# A helical minibinder against Krylovirinae tail tubular protein A

The surface this binder covers on tail tubular protein A, from Krylovirinae, is made of two short stretches where helices run into loops. It mixes greasy isoleucine side chains with charged residues, most of them acidic, and with exposed backbone. The binder has 69 residues in three helices, the first two of which face the target.

Target sequence: MLLLDAVNLILRKIGEIPVTSIDEQYSTLTIALPALEEARIRILSEGYWFNTYYQHTLQPEVSGEVFVPKDCLKFFPDDGAYVFNGKQGSASQTGDTFLRVPVVGRMIQDVPFDELPEVAQYAVAYSAAYDTYVSDIGDDDIAKNLMMRREEFLRQLNGDHTISRKQNSRQRKQVMRWRQSLRT

Starting binder: SEEDDEFVELALRHARIAQRRYRDGRSDEERAEARALLDRTRARVARFSGDTGSLRFRELRALLDTALE

The predicted pose of the binder on its target:
């Protein structure tokens, strides 16, 4: 699904004229693009196989402060000695922001719409269309259909996530057995 | 065009929803929301560039003019 297709899904459902390009200054893009961005961030913030990085290392700045990258949605330190309040890490016990050491953890990253897996693109598009339709028109049979399509694609996305996690676990076990055999 | 026909049918549906909400409204807020929906629908129809001479489009225009009467 192209970003333009997702924009025009939203616009068509609320009775707006479809646009031919997202690079033009159509006033209706101020409805569709923010709705797509909000839905994308909400869905991505759950963390899926394609935007979640385990054992990610955040390096301290010259000052000793540790920040997440601009494209980080969430960061969960592996060590309970650290906590991240928004974009900056601190010591859990003292609140000291001058950590001076690398912090390792799980990072959930923002991903542009066009770089999403296709199932995630559909989940985002129907989520934004449902939210926009209910806000602008109301909760009717069209809204129920948009909700059902959203739930279908979210189920497919969660299913793909589970499959990907199982495959990664199997690959890790195979690599560990191979490494062990080389030592002997 | 099939897209033009869909636009007109959706606009009719949205205008009917607004009309029903206005007539059934229990509060000034509910009636104001219904009026806002109708005004958005009117603006969307005003920008329509397809066939405005069709019978269906004339029905739409009549509904938009009289929905809150």
């Amino acid at each position: 699904m192209l970003l333009l297709d997702a924009v025009n899904l939203i616009l068509r459902k609320i009775g707006e004229i479809p646009v031919t390009s997202i690079d033009e200054q159509y006033s209706t893009l101020t409805i569709a693009l923010p709705a797509l961005e909000e839905a994308r961030i909400r869905i991505l913030s759950e963390g899926y196989w394609f935007n979640t990085y385990y054992q990610h290392t955040l390096q301290p700045e010259v000052s000793g402060e540790v920040f997440v990258p601009k494209d980080c949605l969430k960061f969960f330190p592996d060590d309970g000695a650290y906590v991240f309040n928004g974009k900056q890490g601190s010591a859990s016990q003292t609140g000291d922001t001058f950590l001076r050491v690398p912090v390792v953890g799980r990072m959930i990253q923002d991903v542009p719409f066009d770089e999403l897996p296709e199932v995630a693109q559909y989940a985002v598009a129907y989520s934004a269309a449902y939210d926009t339709y209910v806000s602008d028109i109301g909760d009717d049979d069209i809204a129920k259909n948009l909700m059902m399509r959203r739930e279908e694609f979210l189920r497919q996305l969660n299913g793909d996530h589970t499959i990907s996690r199982k495959q990664n676990s199997r690959q890790r076990k195979q690599v560990m057995r191979w490494r062990q055999s080389l030592r002997t | 065009s099939e897209e033009d026909d869909e636009f007109v049918e959706l606009a009719l549906r949205h205008a009917r929803i607004a009309q029903r909400r206005y007539r059934d409204g229990r509060s000034d807020e509910e009636r104001a929301e219904a009026r806002a929906l109708l005004d958005r629908t009117r603006a969307r129809v005003a920008r329509f560039s397809g066939d405005t001479g069709s019978l269906r489009f004339r029905e739409l225009r009549a509904l938009l003019d009289t929905a809150l009467e």

All structures and changes in binding described here are computed, and none has been checked by measurement. Each variant is built on the baseline, the best design so far, and compared with it. Substitutions always refer to the binder.

## Helix 1 and positions off the contact surface

The first variant is A11V, at a helix 1 alanine that has no steady contact with the target. Versus the starting design, it is predicted to be by far the stronger binder, and it becomes the baseline.

V11 does not touch the target either, but its neighbors gain contacts. Binder L10 now rests against target K13, and binder H14 packs against and hydrogen bonds to target Y133. The larger, branched side chain may adjust how helix 1 sits, bringing these residues into register.

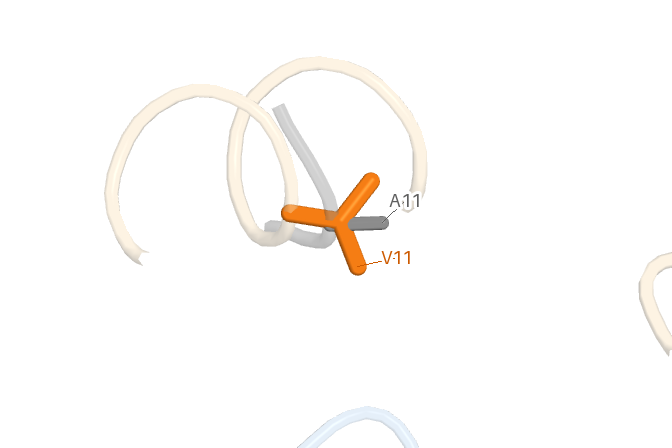
A11V, with no target residue near enough to draw; close-ups show the old side chain in gray, the new one in orange and any target residues in blue. Dashes in these pictures mark polar contacts in a single prediction; only those that persist from model to model count as bonds in the text.

Next comes L10V/R35V. Binder L10 lies against target K13, while R35, in helix 2, has no regular partner on the target. The computed call for this pair is that binding is down, so the baseline stays.

V10 only grazes target R12, K13 and G15, and V35 makes no contact. Binder H14 gains a hydrogen bond to the target K13 backbone but stops packing on Y133, and binder R44 loses its packing on target I14. Valine may be too short to replace leucine here, although R35V could also contribute.

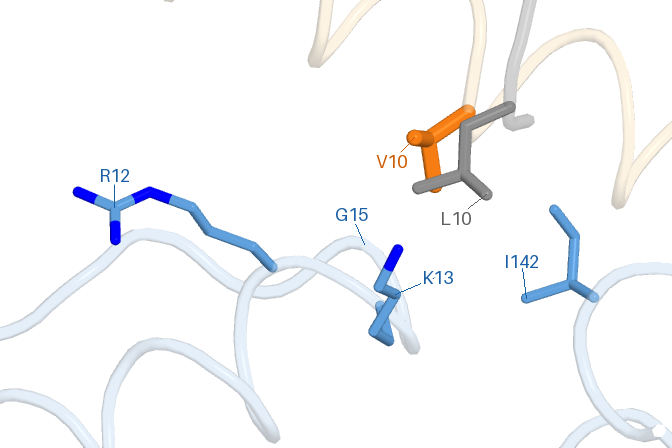
L10V beside target R12, K13, G15 and I142.

F48Y adds a hydroxyl to a loop phenylalanine that does not engage the target. Under F48Y, predicted binding is worse, and the substitution is dropped.

Y48 also stays clear of the target, yet binder L10 loses its contact with target K13. The effect is presumably indirect, and the contacts do not reveal its route.

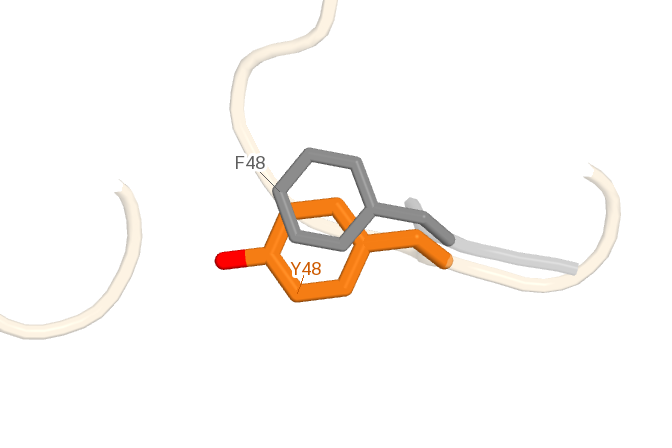
F48Y, with no target residue close enough to show.

## The edges of the interface and the outlying residues

I17Y/R21N changes two helix 1 residues. Binder I17 packs against target D140, and binder R21 hydrogen bonds to the backbone of target I137. Against the baseline, this variant is expected to be a much weaker binder, and it is set aside.

The model no longer places the binder reliably, so there are no new contacts to read. Tyrosine may be too bulky for the spot, or asparagine too short to reach the backbone. The pair cannot tell us which.

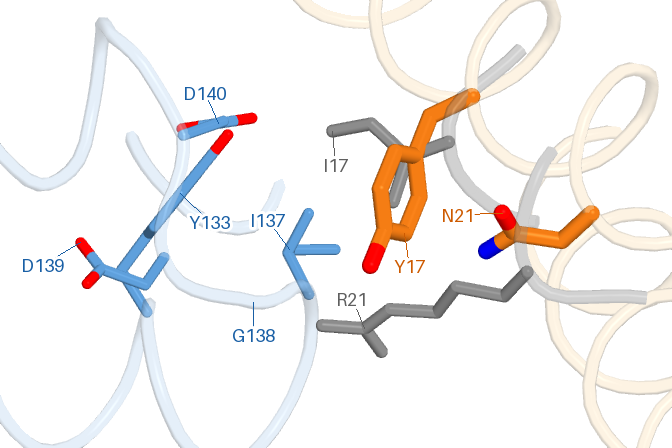
I17Y/R21N near target Y133, I137, G138, D139 and D140.

T52D puts a negative charge on a loop threonine with no steady target contact. Here the prediction is that binding is sharply down, and T52 is retained.

No dependable bound arrangement emerges. Aspartate might disturb the binder's loop or be unwelcome near an acidic surface, but no contact accounts for the result.

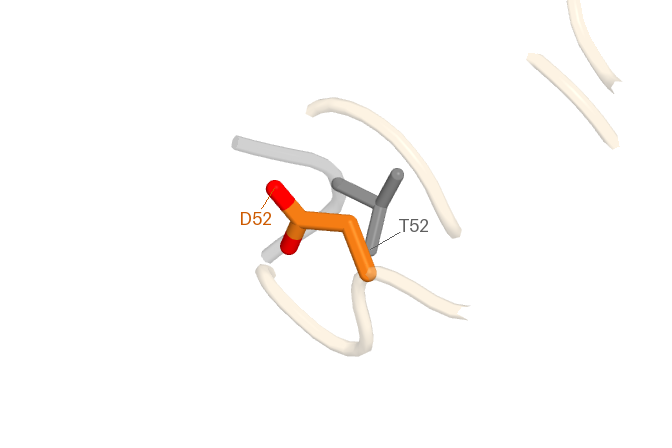
T52D laid onto the baseline's pose, with no target residue in drawing range.

R47Y replaces a helix 2 arginine that forms a salt bridge with target E16. With tyrosine there, modelled binding is far worse, so the arginine stays.

The binder's position becomes uncertain. Tyrosine is neutral and cannot form the salt bridge, which suggests that the charge pairing matters, though the rigid ring may also fit poorly.

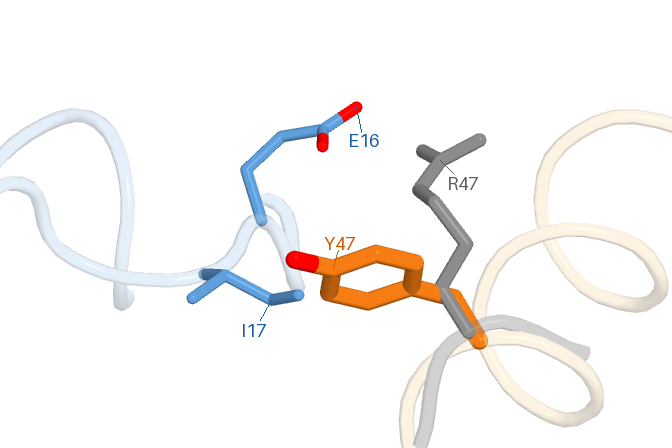
R47Y laid onto the baseline's pose, next to target E16 and I17.

T66S removes a methyl group from a helix 3 residue that does not contact the target. This variant is predicted to bind about as well as the baseline, which remains in place.

S66 likewise touches nothing on the target. A conservative change outside the interface apparently costs little.

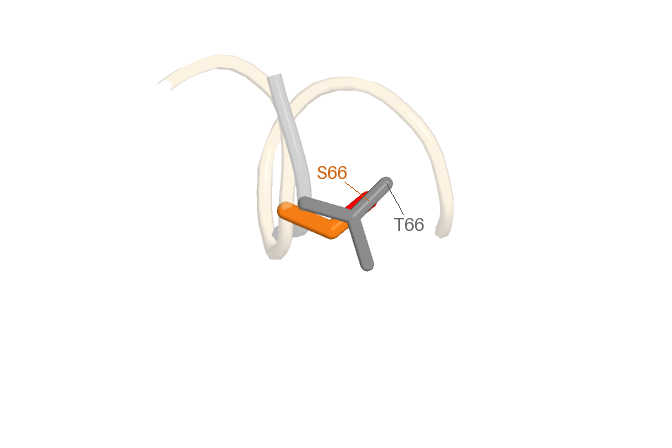
T66S, with no target residue near enough to appear.

F48Y/G53R revisits the tyrosine alongside a second loop substitution. Neither F48 nor G53 has a lasting target contact. The computed call is that binding is roughly flat, and neither substitution is carried forward.

Both new side chains remain off the target, while binder H14 picks up a hydrogen bond to the target K13 backbone. Since F48Y alone fares worse, G53R seems to offset it. Added positive charge could suit this acidic site, but that is conjecture.

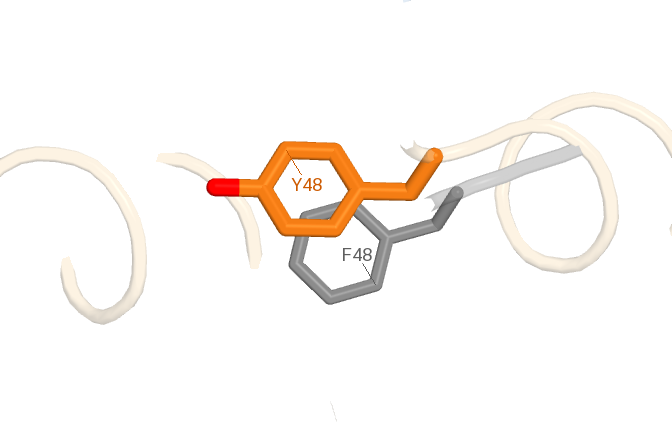
F48Y within the F48Y/G53R variant, with no target residue close enough to draw.

## Across from target I14, D136 and I137

I17P/R40Y alters both interface helices. Binder I17 leans on target D140, and binder R40 holds target D136 through a salt bridge and a backbone hydrogen bond. Under this pair, binding is predicted to be much worse, and the baseline is kept.

The model cannot settle on a placement. Proline lacks the amide hydrogen that a helix needs, and tyrosine removes the charge facing D136. Either could be responsible.

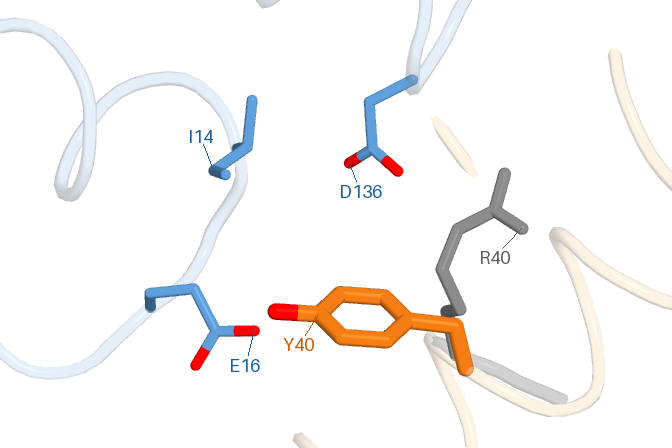
R40Y laid onto the baseline's pose, with target I14, E16 and D136.

In H14V/R21M, both substitutions fall in helix 1. Binder H14 nestles among target I14, Y133 and I137 and hydrogen bonds to Y133, while binder R21 reaches the target I137 backbone. The variant is expected to bind far more weakly than the baseline and is discarded.

Its docking is too uncertain to interpret. Valine is smaller than histidine, and neither new side chain can donate a hydrogen bond, so lost packing and lost polar contacts are both plausible causes.

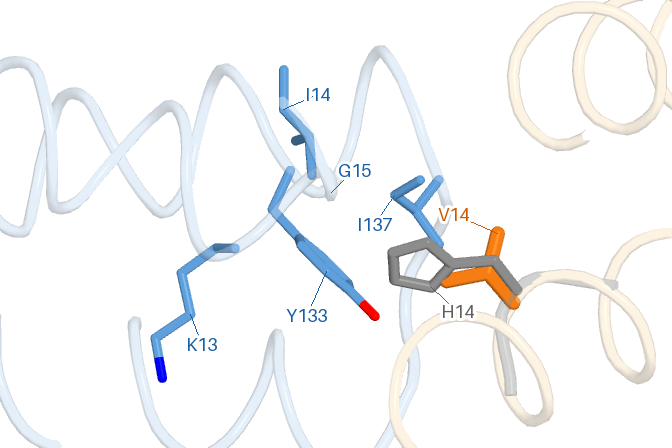
H14V laid onto the baseline's pose, among target K13, I14, G15, Y133 and I137.

R44A trims a helix 2 arginine to a methyl group. Binder R44 lies along target I14, G15 and E16, hydrogen bonds to the I14 backbone, and forms salt bridges with E16 and D136. The prediction for R44A is that binding is steeply down, so R44 remains.

No trustworthy complex is obtained. Alanine gives up length, charge and hydrogen bonding together, and any of these losses might explain it.

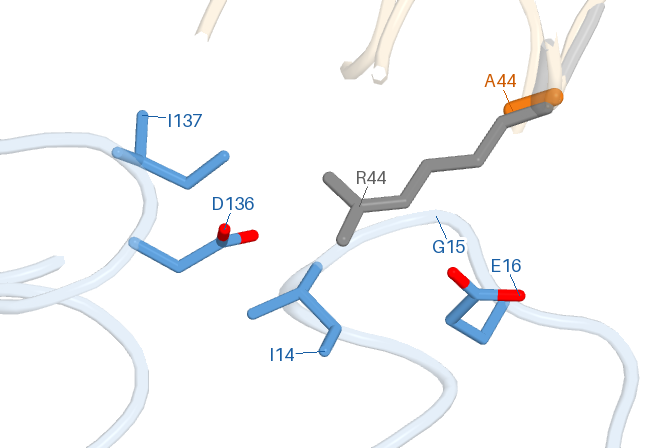
R44A laid onto the baseline's pose, facing target I14, G15, E16, D136 and I137.

R44M replaces the same arginine, which links target E16 and D136, with a long, neutral side chain. Under R44M, modelled binding is far worse, and the baseline is unchanged.

Again the binder has no well-defined position. Methionine could supply some of the packing, so the two variants together suggest that this site needs arginine's charged, hydrogen-bonding tip.

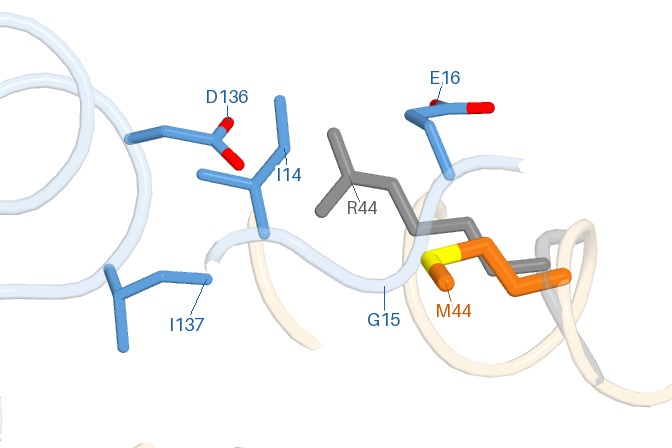
R44M laid onto the baseline's pose, opposite target I14, G15, E16, D136 and I137.

## In and around helix 1

L10R/H14F replaces the binder leucine that packs on target K13 and the histidine that sits against target I14, Y133 and I137. Relative to the baseline, it is predicted to be much the weaker binder, and it is not kept.

R10 packs on target I142 but brings its positive charge close to that of target K13. F14 preserves the histidine's packing without the hydrogen bond to Y133, and binder F7 loses touch with target G15. Repulsion and the missing hydrogen bond are both reasonable explanations, and this variant does not separate them.

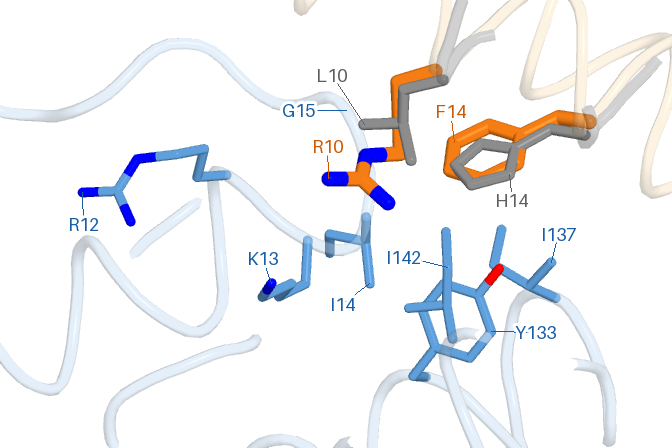
L10R/H14F with target R12, K13, I14, G15, Y133, I137 and I142.

L12M/L68F changes a leucine in helix 1 and another near the binder's C terminus, neither in steady contact with the target. The computed call is that binding is up, and both substitutions join A11V in the baseline.

Neither M12 nor F68 engages the target. They may improve packing within the binder, but the contacts do not explain the gain, and neither can be credited alone.

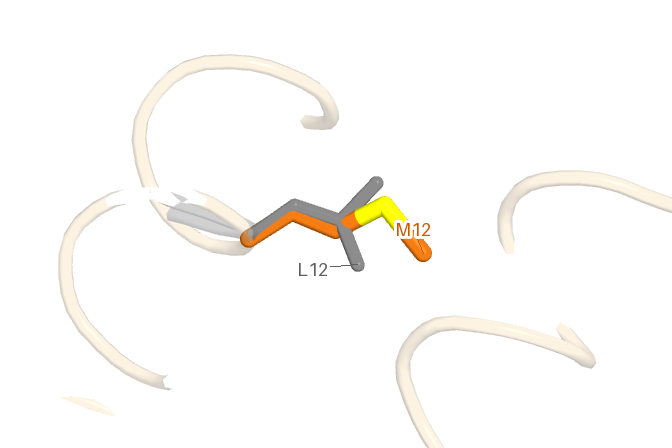
L12M, with no target residue near enough to be drawn.

I17P now appears by itself, replacing the binder isoleucine that rests on target D140. Under I17P, predicted binding is far worse, and I17 is kept.

The model finds no convincing way to seat the binder, probably because proline distorts helix 1 amid its contact residues. This substitution could therefore account for the I17P/R40Y result, leaving the effect of R40Y unknown.

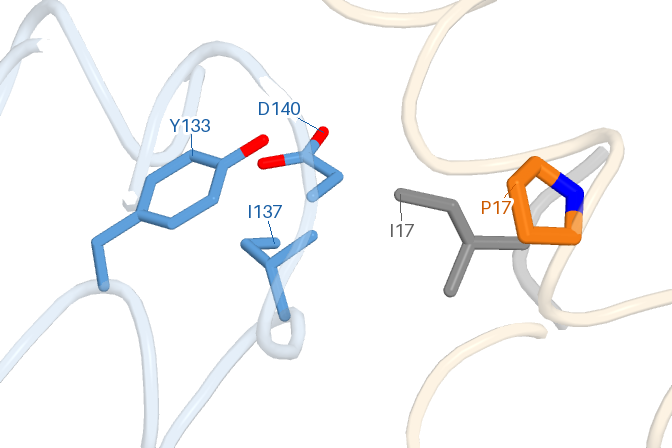
I17P laid onto the baseline's pose, near target Y133, I137 and D140.

## The whole interface

The best design is A11V/L12M/L68F, which has a confidently modelled interface and is predicted to bind far better than the starting design.

Final binder: SEEDDEFVELVMRHARIAQRRYRDGRSDEERAEARALLDRTRARVARFSGDTGSLRFRELRALLDTAFE

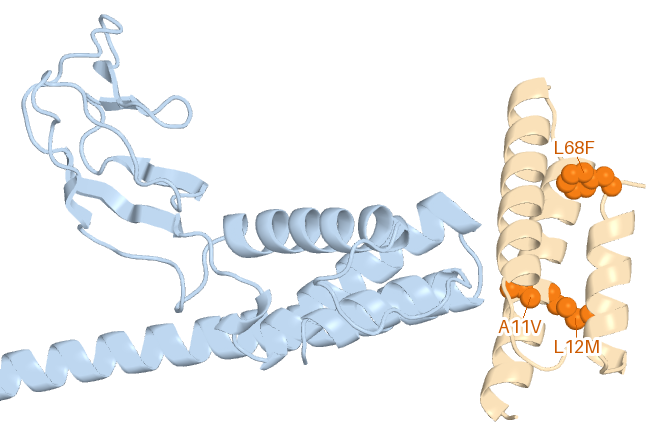
The final complex, with the target in pale blue, the binder in pale orange and the side chains that differ from the start as orange spheres.

On helix 2, the predictions favor arginines facing the target's acidic residues. The clearest cases are binder R44, bridging target E16 and D136, and binder R47, paired with E16. Binder R40 on target D136 and binder L37 on target I137 complete this face, although neither is varied alone.

On helix 1, they favor a leucine at position 10 against target K13 and a ring that both packs and hydrogen bonds at position 14. In the final design, binder H14 contacts target I14, Y133 and I137 and bonds to Y133 and the K13 backbone. They also favor an unbroken helix at I17 and a long hydrogen-bond donor at 21. The evidence for 10, 14 and 21 comes only from paired substitutions. Binder F7 on target G15, and binder R13 on target D140 and I142, are present but untested.

The predictions argue against neutral replacements for R44 or R47, proline at 17, aspartate at 52, F48Y on its own and, less certainly, positive charge beside target K13. They favor keeping the contact residues and adjusting hydrophobic side chains off the interface, as with V11 and the M12/F68 pair.